The site on the DNA polymerase III delta subunit posed a mixed chemical problem. Its helices were rich in carboxylates, which are costly to bury without polar partners, while the adjoining strands offered hydrophobic side chains and exposed backbone. The binder was a nanobody, numbered here sequentially, as is the target.

Target sequence: MAKQETTCDDILKELRAKQYRPVYYLMGEESYYIDLISDYIVDNVLTDTEKEFNLTVVYGADVDIATVINAAKRYPMMSERQVVVVKEAQAIRNMEELSYYLQKPLNSTILVLCHKHGVLDRRKKLAAEIEKVGVLFESRR

Starting nanobody: QVQLVESGGGLVQAEGSLRLSCLVSGDISRYALVGWYRQAPGKQREFVARILSSGSTKYADSVRGRFTISKDNSKKTLYLQMGSLQPEDTAVYYCRLLASGSYWGQGTQVTVSS

A model of the two together, with the target as the first chain:
Amino acid sequence: MAKQETTCDDILKELRAKQYRPVYYLMGEESYYIDLISDYIVDNVLTDTEKEFNLTVVYGADVDIATVINAAKRYPMMSERQVVVVKEAQAIRNMEELSYYLQKPLNSTILVLCHKHGVLDRRKKLAAEIEKVGVLFESRR
Amino acid sequence: QVQLVESGGGLVQAEGSLRLSCLVSGDISRYALVGWYRQAPGKQREFVARILSSGSTKYADSVRGRFTISKDNSKKTLYLQMGSLQPEDTAVYYCRLLASGSYWGQGTQVTVSS
């Protein structure tokens, strides 16, 4: 069955139109497009004032997925949205438990996972769950 | 706890140049956004320039073409090169590191005489 993959340009077009998904899983061997999309979200979704209390950036090696889920379930403070960015998401422990959050993601949260140097196993439920509610993007050379 | 030490401010004549430095006690590359803001007396703190982890830069319209932001990860230092300074550039300049919340420096005074 032919499947069209979401492109970086598709994602950036939606973001410029302020059409946000609750989850962006950005993966692959080419870090450039992962950084381009995540930097756009960091820079443009929140005003400078909103970023103070509504932007969270963590590294996967420093947290487990439960910590990320807890952050993602917070409501924004004096903002329509919060942004949670997980850098180096390939290092996070227990990533499959993200499935519990994906059952009912908080619509006021934009969760961005930057998985460098590899990809999720597309045969597993997690990849399909991400595509159902959000964006699964593979950055290729 | 990260510490920020700003330097390079001072009194300068109009059309002069200054370079501000912000020495960071930790690894700058861990921050999604690093930048400079300024606050003139009686005004709100305003954006000046920022550099993202990708190296992408952005400038306020009032400083575009005159100011250059850069960073040196090996020296753990964020820079703001300010050229063609005008009296309206007079302000306290702050560096900012953004991750989970923001870290702000104490500020360095820049005063541009006419």
């Amino acid at each position: 069955m032919a499947k069209q993959e979401t492109t970086c340009d598709d994602i950036l077009k939606e973001l410029r139109a302020k059409q946000y998904r609750p989850v962006y899983y950005l993966m692959g061997e080419e870090s450039y497009y992962i950084d381009l999309i995540s930097d756009y979200i960091v820079d443009n979704v929140l005003t400078d004032t909103e970023k103070e209390f509504n932007l969270t950036v963590v590294y996967g090696a420093d947290v487990d997925i439960a910590t990320v889920i807890n952050a993602a379930k917070r409501y924004p403070m004096m903002s329509e949205r919060q942004v949670v960015v997980v850098k180096e998401a390939q290092a996070i422990r227990n990533m499959e438990e993200l499935s519990y959050y994906l059952q009912k993601p908080l619509n006021s949260t934009i969760l961005v996972l930057c998985h460098k140097h590899g990809v999720l196993d597309r045969r597993k439920k997690l990849a399909a769950e991400i595509e159902k509610v959000g964006v699964l993007f593979e950055s290729r050379r | 706890q990260v510490q920020l030490v700003e330097s390079g401010g001072g009194l300068v004549q109009a059309e002069g140049s200054l370079r501000l430095s912000c020495l960071v006690s930790g690894d700058i590359s861990r921050y999604a956004l690093v930048g400079w803001y300024r606050q003139a007396p009686g005004k709100q703190r305003e954006f000046v320039a920022r550099i993202l982890s990708s190296g992408s830069t952005k400038y306020a319209d009032s400083v575009r073409g005159r100011f250059t932001i850069s960073k040196d990860n090996s020296k753990k230092t964020l820079y703001l090169q300010m050229g063609s300074l005008q009296p309206e550039d007079t302000a306290v300049y702050y560096c900012r590191l953004l991750a989970s919340g923001s870290y702000w420096g104490q500020g360095t005074q820049v005063t541009v005489s006419s």

All structures and binding outcomes below were computed predictions, not measurements. Each variant was built on the best design so far, called the parent.

## Variant 1: S100->Y

In CDR3, S100 hydrogen-bonded to the backbone of target V57. With tyrosine there, predicted binding was far weaker. No reliable binding geometry emerged, perhaps because the ring was too bulky to sit against the strand.

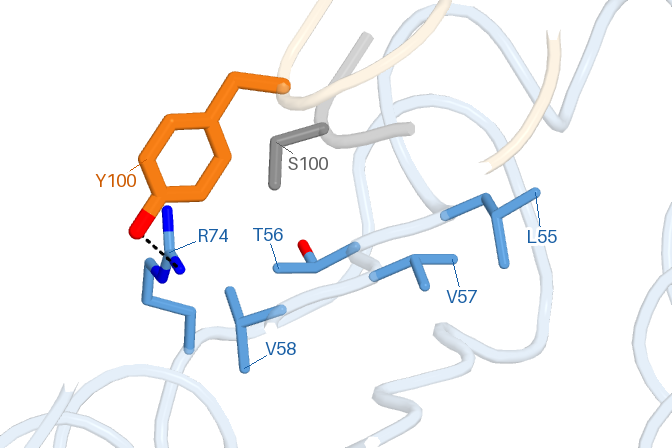
Binder S100->Y beside target L55 to V58 and R74, with the old side chain gray, the new one orange and target residues blue. These views use one predicted model apiece and draw its polar contacts as dashes; the text counts only contacts that most of the models share.

## Variant 2: S54->K

S54 in CDR2 made backbone and side-chain hydrogen bonds to target D39. The lysine variant greatly underperformed in silico and could not be placed reliably. A complementary charge apparently could not substitute for serine's compact hydrogen bonding.

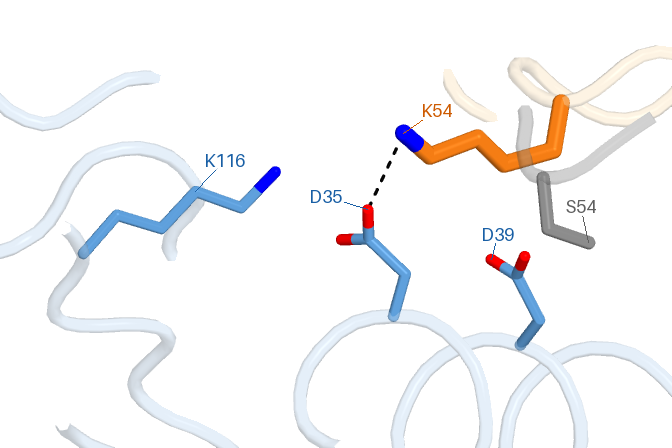
Binder S54->K with target D35, D39 and K116.

## Variant 3: L33->N

L33 in CDR1 only grazed target K51. Asparagine made predicted binding much weaker and left the complex uncertain. So slight an original contact did not explain the loss.

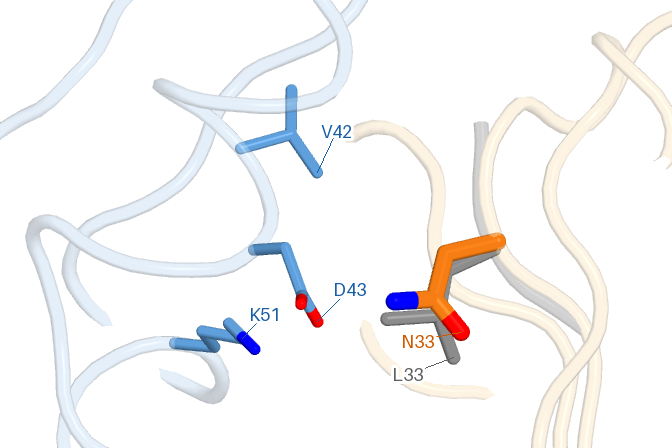
Binder L33->N, overlaid on the parent's pose, near target V42, D43 and K51.

## Variant 4: S29->K and S102->F

S29 in CDR1 made a backbone hydrogen bond to target Y59, and S102 in CDR3 hydrogen-bonded to target E52. The pair underperformed badly in silico, with no dependable structure. Phenylalanine lacks the hydroxyl that engaged the acid, though either replacement could have been responsible.

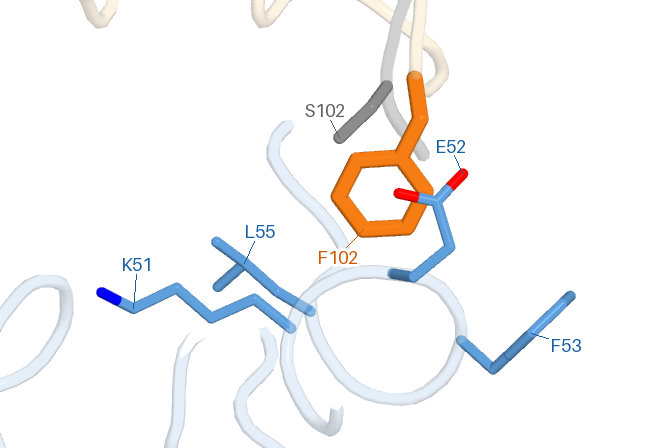
Binder S102->F on the parent's pose, with target K51, E52, F53 and L55.

## Variant 5: R50->G and S100->N

R50 in CDR2 formed a salt bridge with target D43, while S100 bonded to the target's V57 backbone. Predicted binding became far weaker, and the orientation was unresolved. Losing the bridge was a plausible cause, inseparable here from the CDR3 change.

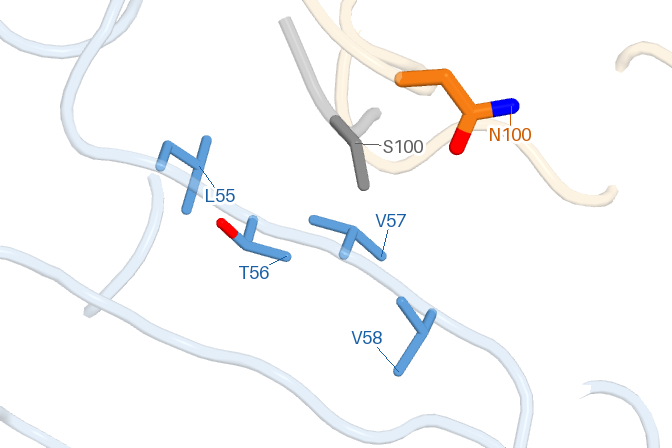
Binder S100->N on the parent's pose, along target L55 to V58.

## Variant 6: L98->T and G101->N

Within CDR3, L98 rested against target K51 and L55, and G101 brushed target E52 and L55. This variant heavily underperformed the parent in silico, leaving no trustworthy contacts. Threonine may have supplied too little hydrophobic surface, or the loop may have needed glycine's flexibility.

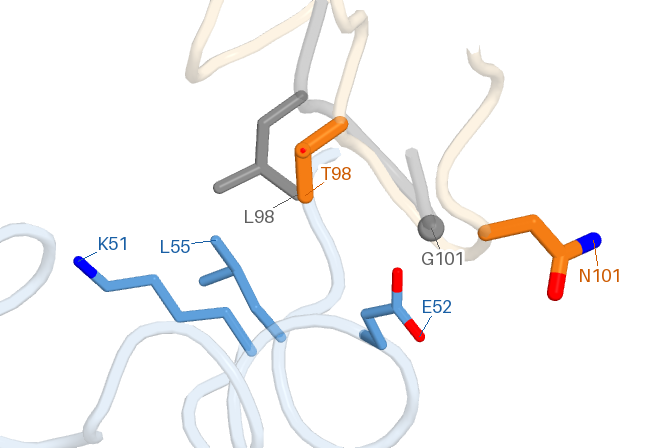
Binder L98->T and G101->N with target K51, E52 and L55.

## Variant 7: R30->L and G101->K

R30 in CDR1 lay against target Y59 and paired with target D62, whereas G101 only skimmed the surface. Much weaker predicted binding followed, without a settled arrangement. Leucine cannot form a salt bridge, although a long side chain at binder position 101 may also have hurt.

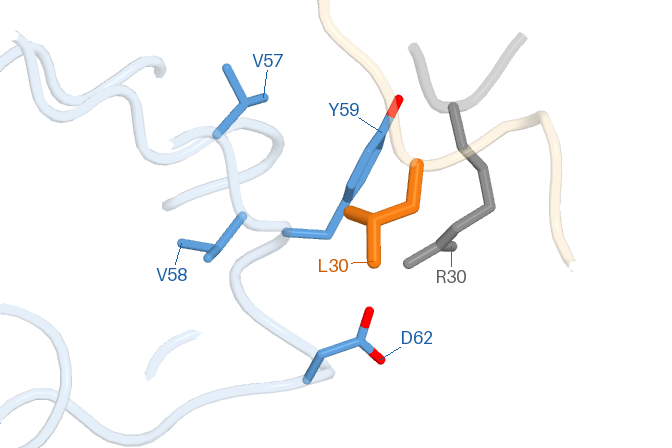
Binder R30->L with target V57, V58, Y59 and D62.

## Variant 8: S102->D

S102, hydrogen-bonded to target E52, was now replaced alone. Aspartate left predicted binding far weaker and the complex poorly defined. The likely reason was repulsion, since a hydrogen-bond donor facing a carboxylate had become a carboxylate itself.

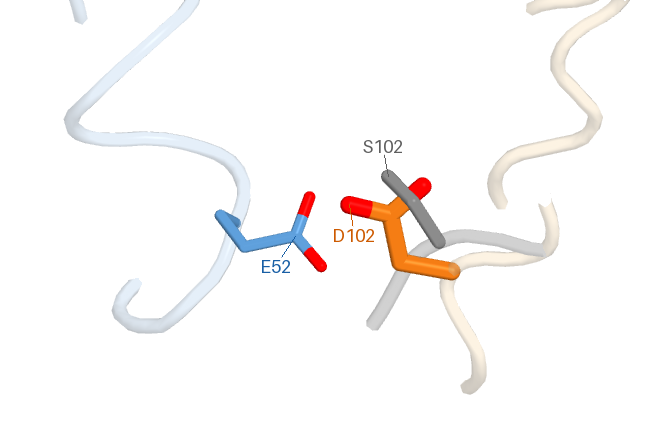
Binder S102->D on the parent's pose, with target E52.

## Variant 9: S53->A

S53 in CDR2 hydrogen-bonded to target D39. With alanine, predicted binding was essentially unchanged, and the parent was retained. A53 made only glancing contact with target D39 and K87, while binder A32 shifted from target V57 to V42. This hydroxyl seemed dispensable, unless the repacking compensated for it.

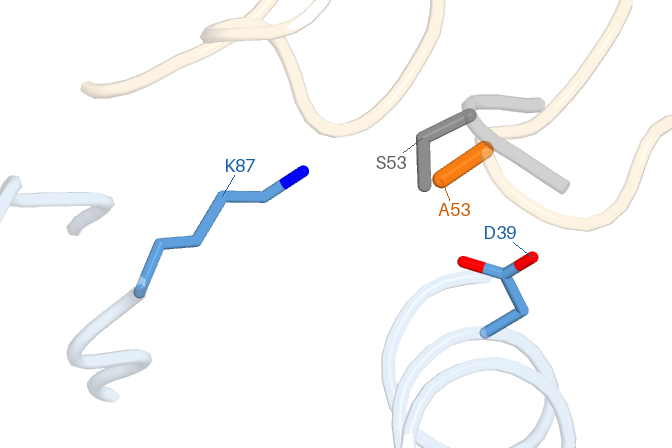
Binder S53->A with target D39 and K87.

## Variant 10: R30->M and S102->R

R30 engaged target Y59 and D62, and S102 engaged target E52. Together the replacements strongly underperformed in silico, yielding no credible placement. Any attraction between the new arginine and the acid may have been outweighed by its bulk or by the lost CDR1 salt bridge.

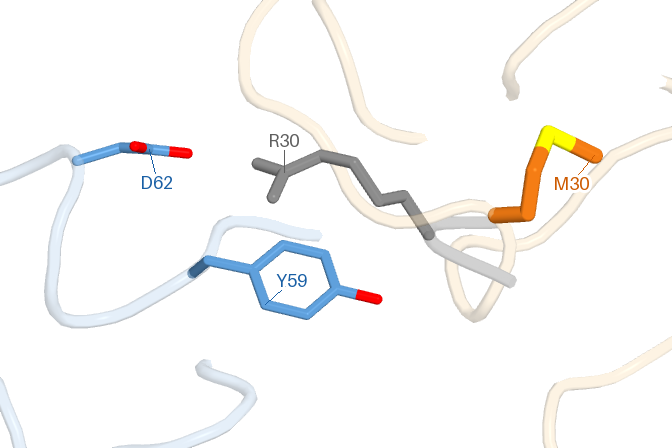
Binder R30->M with target Y59 and D62.

## Variant 11: L52->D and A99->G

L52 in CDR2 sat against target D39 and D43, and A99 in CDR3 shared a backbone-to-backbone hydrogen bond with target V57. Predicted binding was much weaker, with the interface unresolved. Aspartate was probably repelled by the two acids, and glycine may have loosened CDR3.

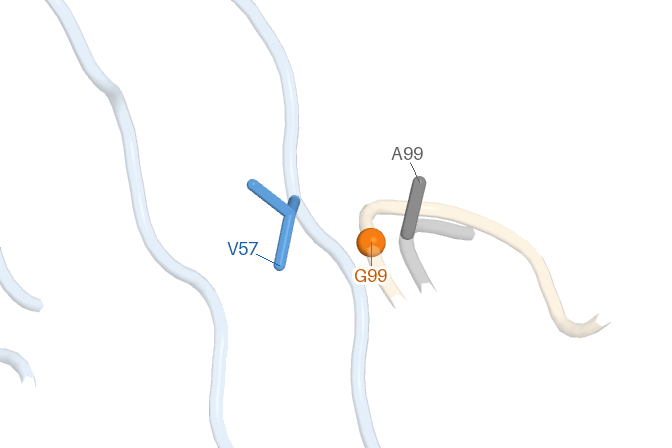
Binder A99->G on the parent's pose, beside target V57.

## Variant 12: S29->A and S100->T

S29 bonded through its backbone to target Y59, and S100 through its side chain to the target's V57 backbone. This pair far outperformed the starting design in silico and became the parent.

T100 kept the hydrogen bond and added packing against target T56, plausibly through its extra methyl group. The A29 backbone bonded to target K87 as well as Y59. In CDR2, S53 gained a backbone hydrogen bond to target D39, and S54 met target D35. Binder A32 moved from target V57 to V42, while framework Y37 lost its packing against target D48. This comparison alone could not apportion the credit.

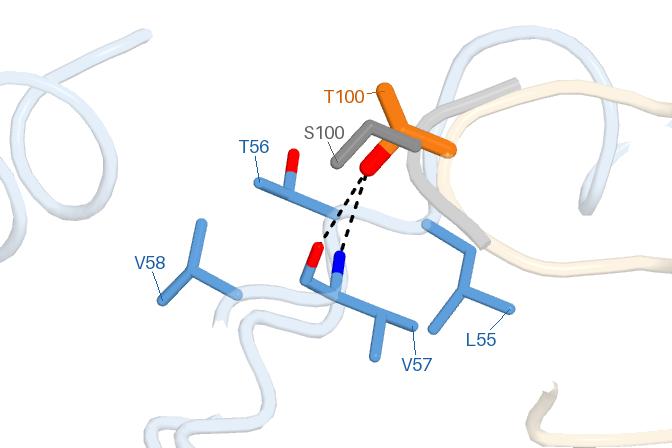
Binder S100->T along target L55 to V58.

## Variant 13: R30->I and S54->H

R30 still engaged target Y59 and D62, while S54 touched target D35 and bonded to D39. Against the new parent, predicted binding was far weaker, and no clear complex formed in the model. The missing salt bridge, crowding by histidine, or both could account for it.

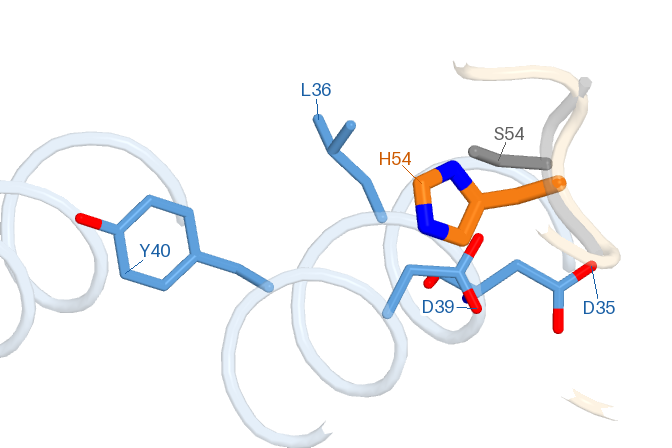
Binder S54->H on the parent's pose, with target D35, L36, D39 and Y40.

## Variant 14: L52->N and T100->V

L52 contacted target D39 and D43, and T100 contacted target T56 and the V57 backbone. The variant underperformed by a wide margin in silico, its geometry uncertain. Valine mimics threonine's shape without the hydroxyl, suggesting a lost hydrogen bond, but asparagine may also have disturbed CDR2 packing.

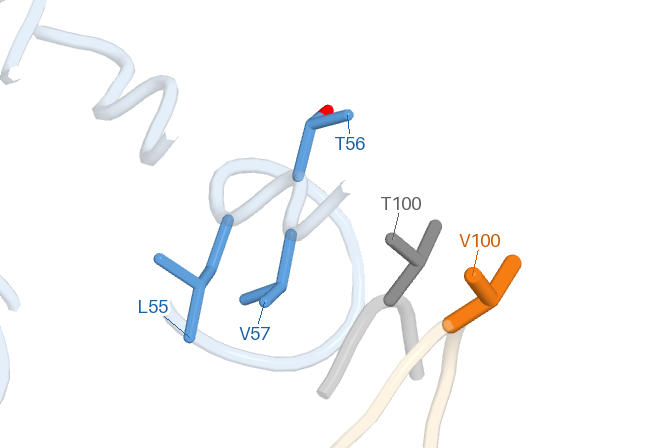
Binder T100->V on the parent's pose, with target L55, T56 and V57.

## Variant 15: Y31->Q and T100->W

Y31 in CDR1 scarcely reached target K87, whereas T100 lay against the target strand. Predicted binding came out much weaker, with no reliable fit. Tryptophan was probably too large, echoing tyrosine at that position, although glutamine's effect was not isolated.

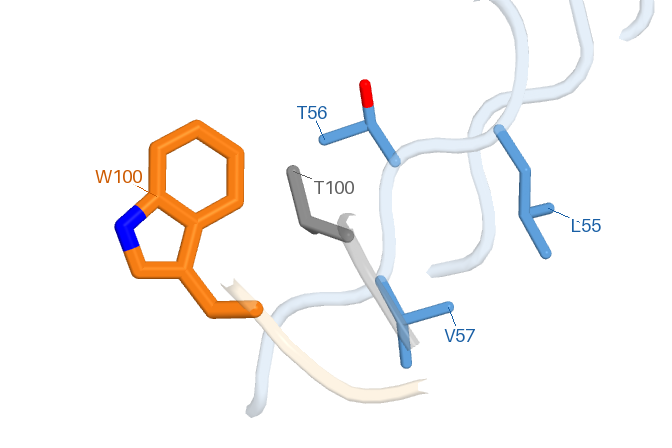
Binder T100->W on the parent's pose, with target L55, T56 and V57.

## Variant 16: T100->S

T100, which touched target T56 and bonded to the V57 backbone, reverted to serine while binder A29 stayed. The reversion greatly underperformed the parent in silico. S100 only brushed target L55, T56 and V57. Binder A99 lost its packing against target V57, and binder S53 its backbone bond to target D39. This isolated threonine's methyl group, which likely helped seat the loop and orient the hydroxyl.

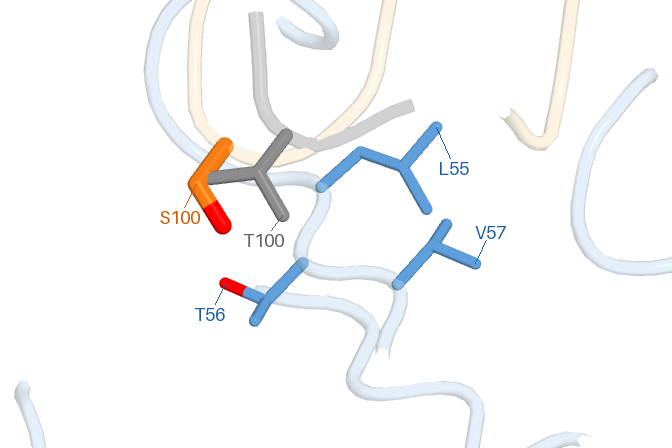
Binder T100->S with target L55, T56 and V57.

## Variant 17: L52->I

L52 spanned target D39 and D43. Its isomer gave far weaker predicted binding. I52 kept only the contact with target D39. Binder Y37 regained packing against target D48, but the contacts that binder A32, S53 and S54 had gained in variant 12 disappeared. Branching nearer the backbone may have shifted how CDR2 met the helix.

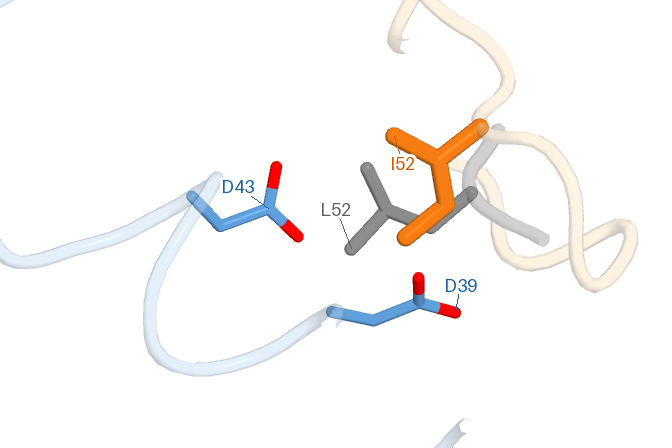
Binder L52->I with target D39 and D43.

## Variant 18: L33->E

In this parent, L33 lightly touched target D43. Glutamate made predicted binding far stronger and was kept. E33 formed a salt bridge with target K51, despite lying near the like charge of target D43. Hydrogen bonds from binder A29 to target Y59 and binder Y37 to target D48 were lost, as was binder A32's contact with target V42. The bridge apparently outweighed these costs. Asparagine, tried on the earlier parent, had lacked both the charge and the reach.

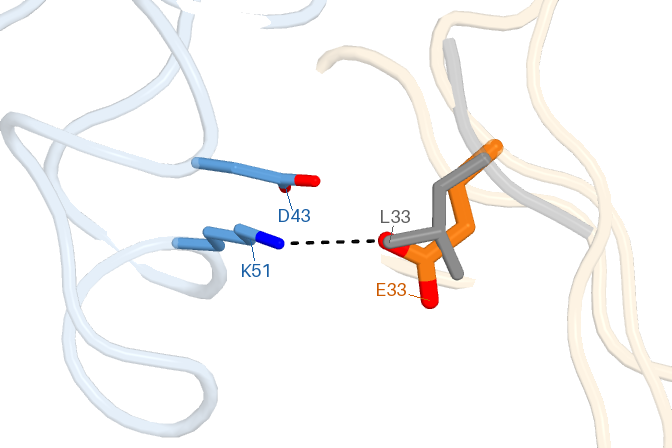
Binder L33->E with target D43 and K51.

## The resulting design

The best design carried S29->A, L33->E and S100->T. It far outperformed the start in silico, with a confidently modelled interface.

Final nanobody: QVQLVESGGGLVQAEGSLRLSCLVSGDIARYAEVGWYRQAPGKQREFVARILSSGSTKYADSVRGRFTISKDNSKKTLYLQMGSLQPEDTAVYYCRLLATGSYWGQGTQVTVSS

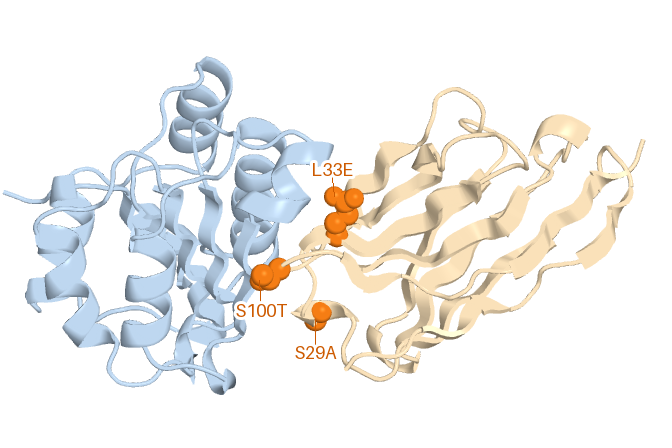
The final complex, with the target pale blue, the binder pale orange and side chains differing from the start as orange spheres.

The predictions favored charges matched to individual partners. Binder R30, R50 and R96 paired with target D62, D43 and E52, respectively, although no arginine was tested alone. Even on this acidic surface, glutamate was favored at binder position 33, within reach of target K51.

Along the strand, they favored threonine at binder position 100, supplying a hydroxyl for the target backbone and a methyl for packing, with binder L98 and A99 providing hydrophobic contact. Against the helical acids, they favored leucine at binder position 52 and small hydrogen-bond donors at 54 and 102, while 53 tolerated alanine in the starting design.

The choices to avoid, by these predictions, were an aromatic ring at binder position 100, lysine at 54, aspartate at 102 and asparagine at 33. Even the conservative L52->I and T100->S replacements carried large predicted costs.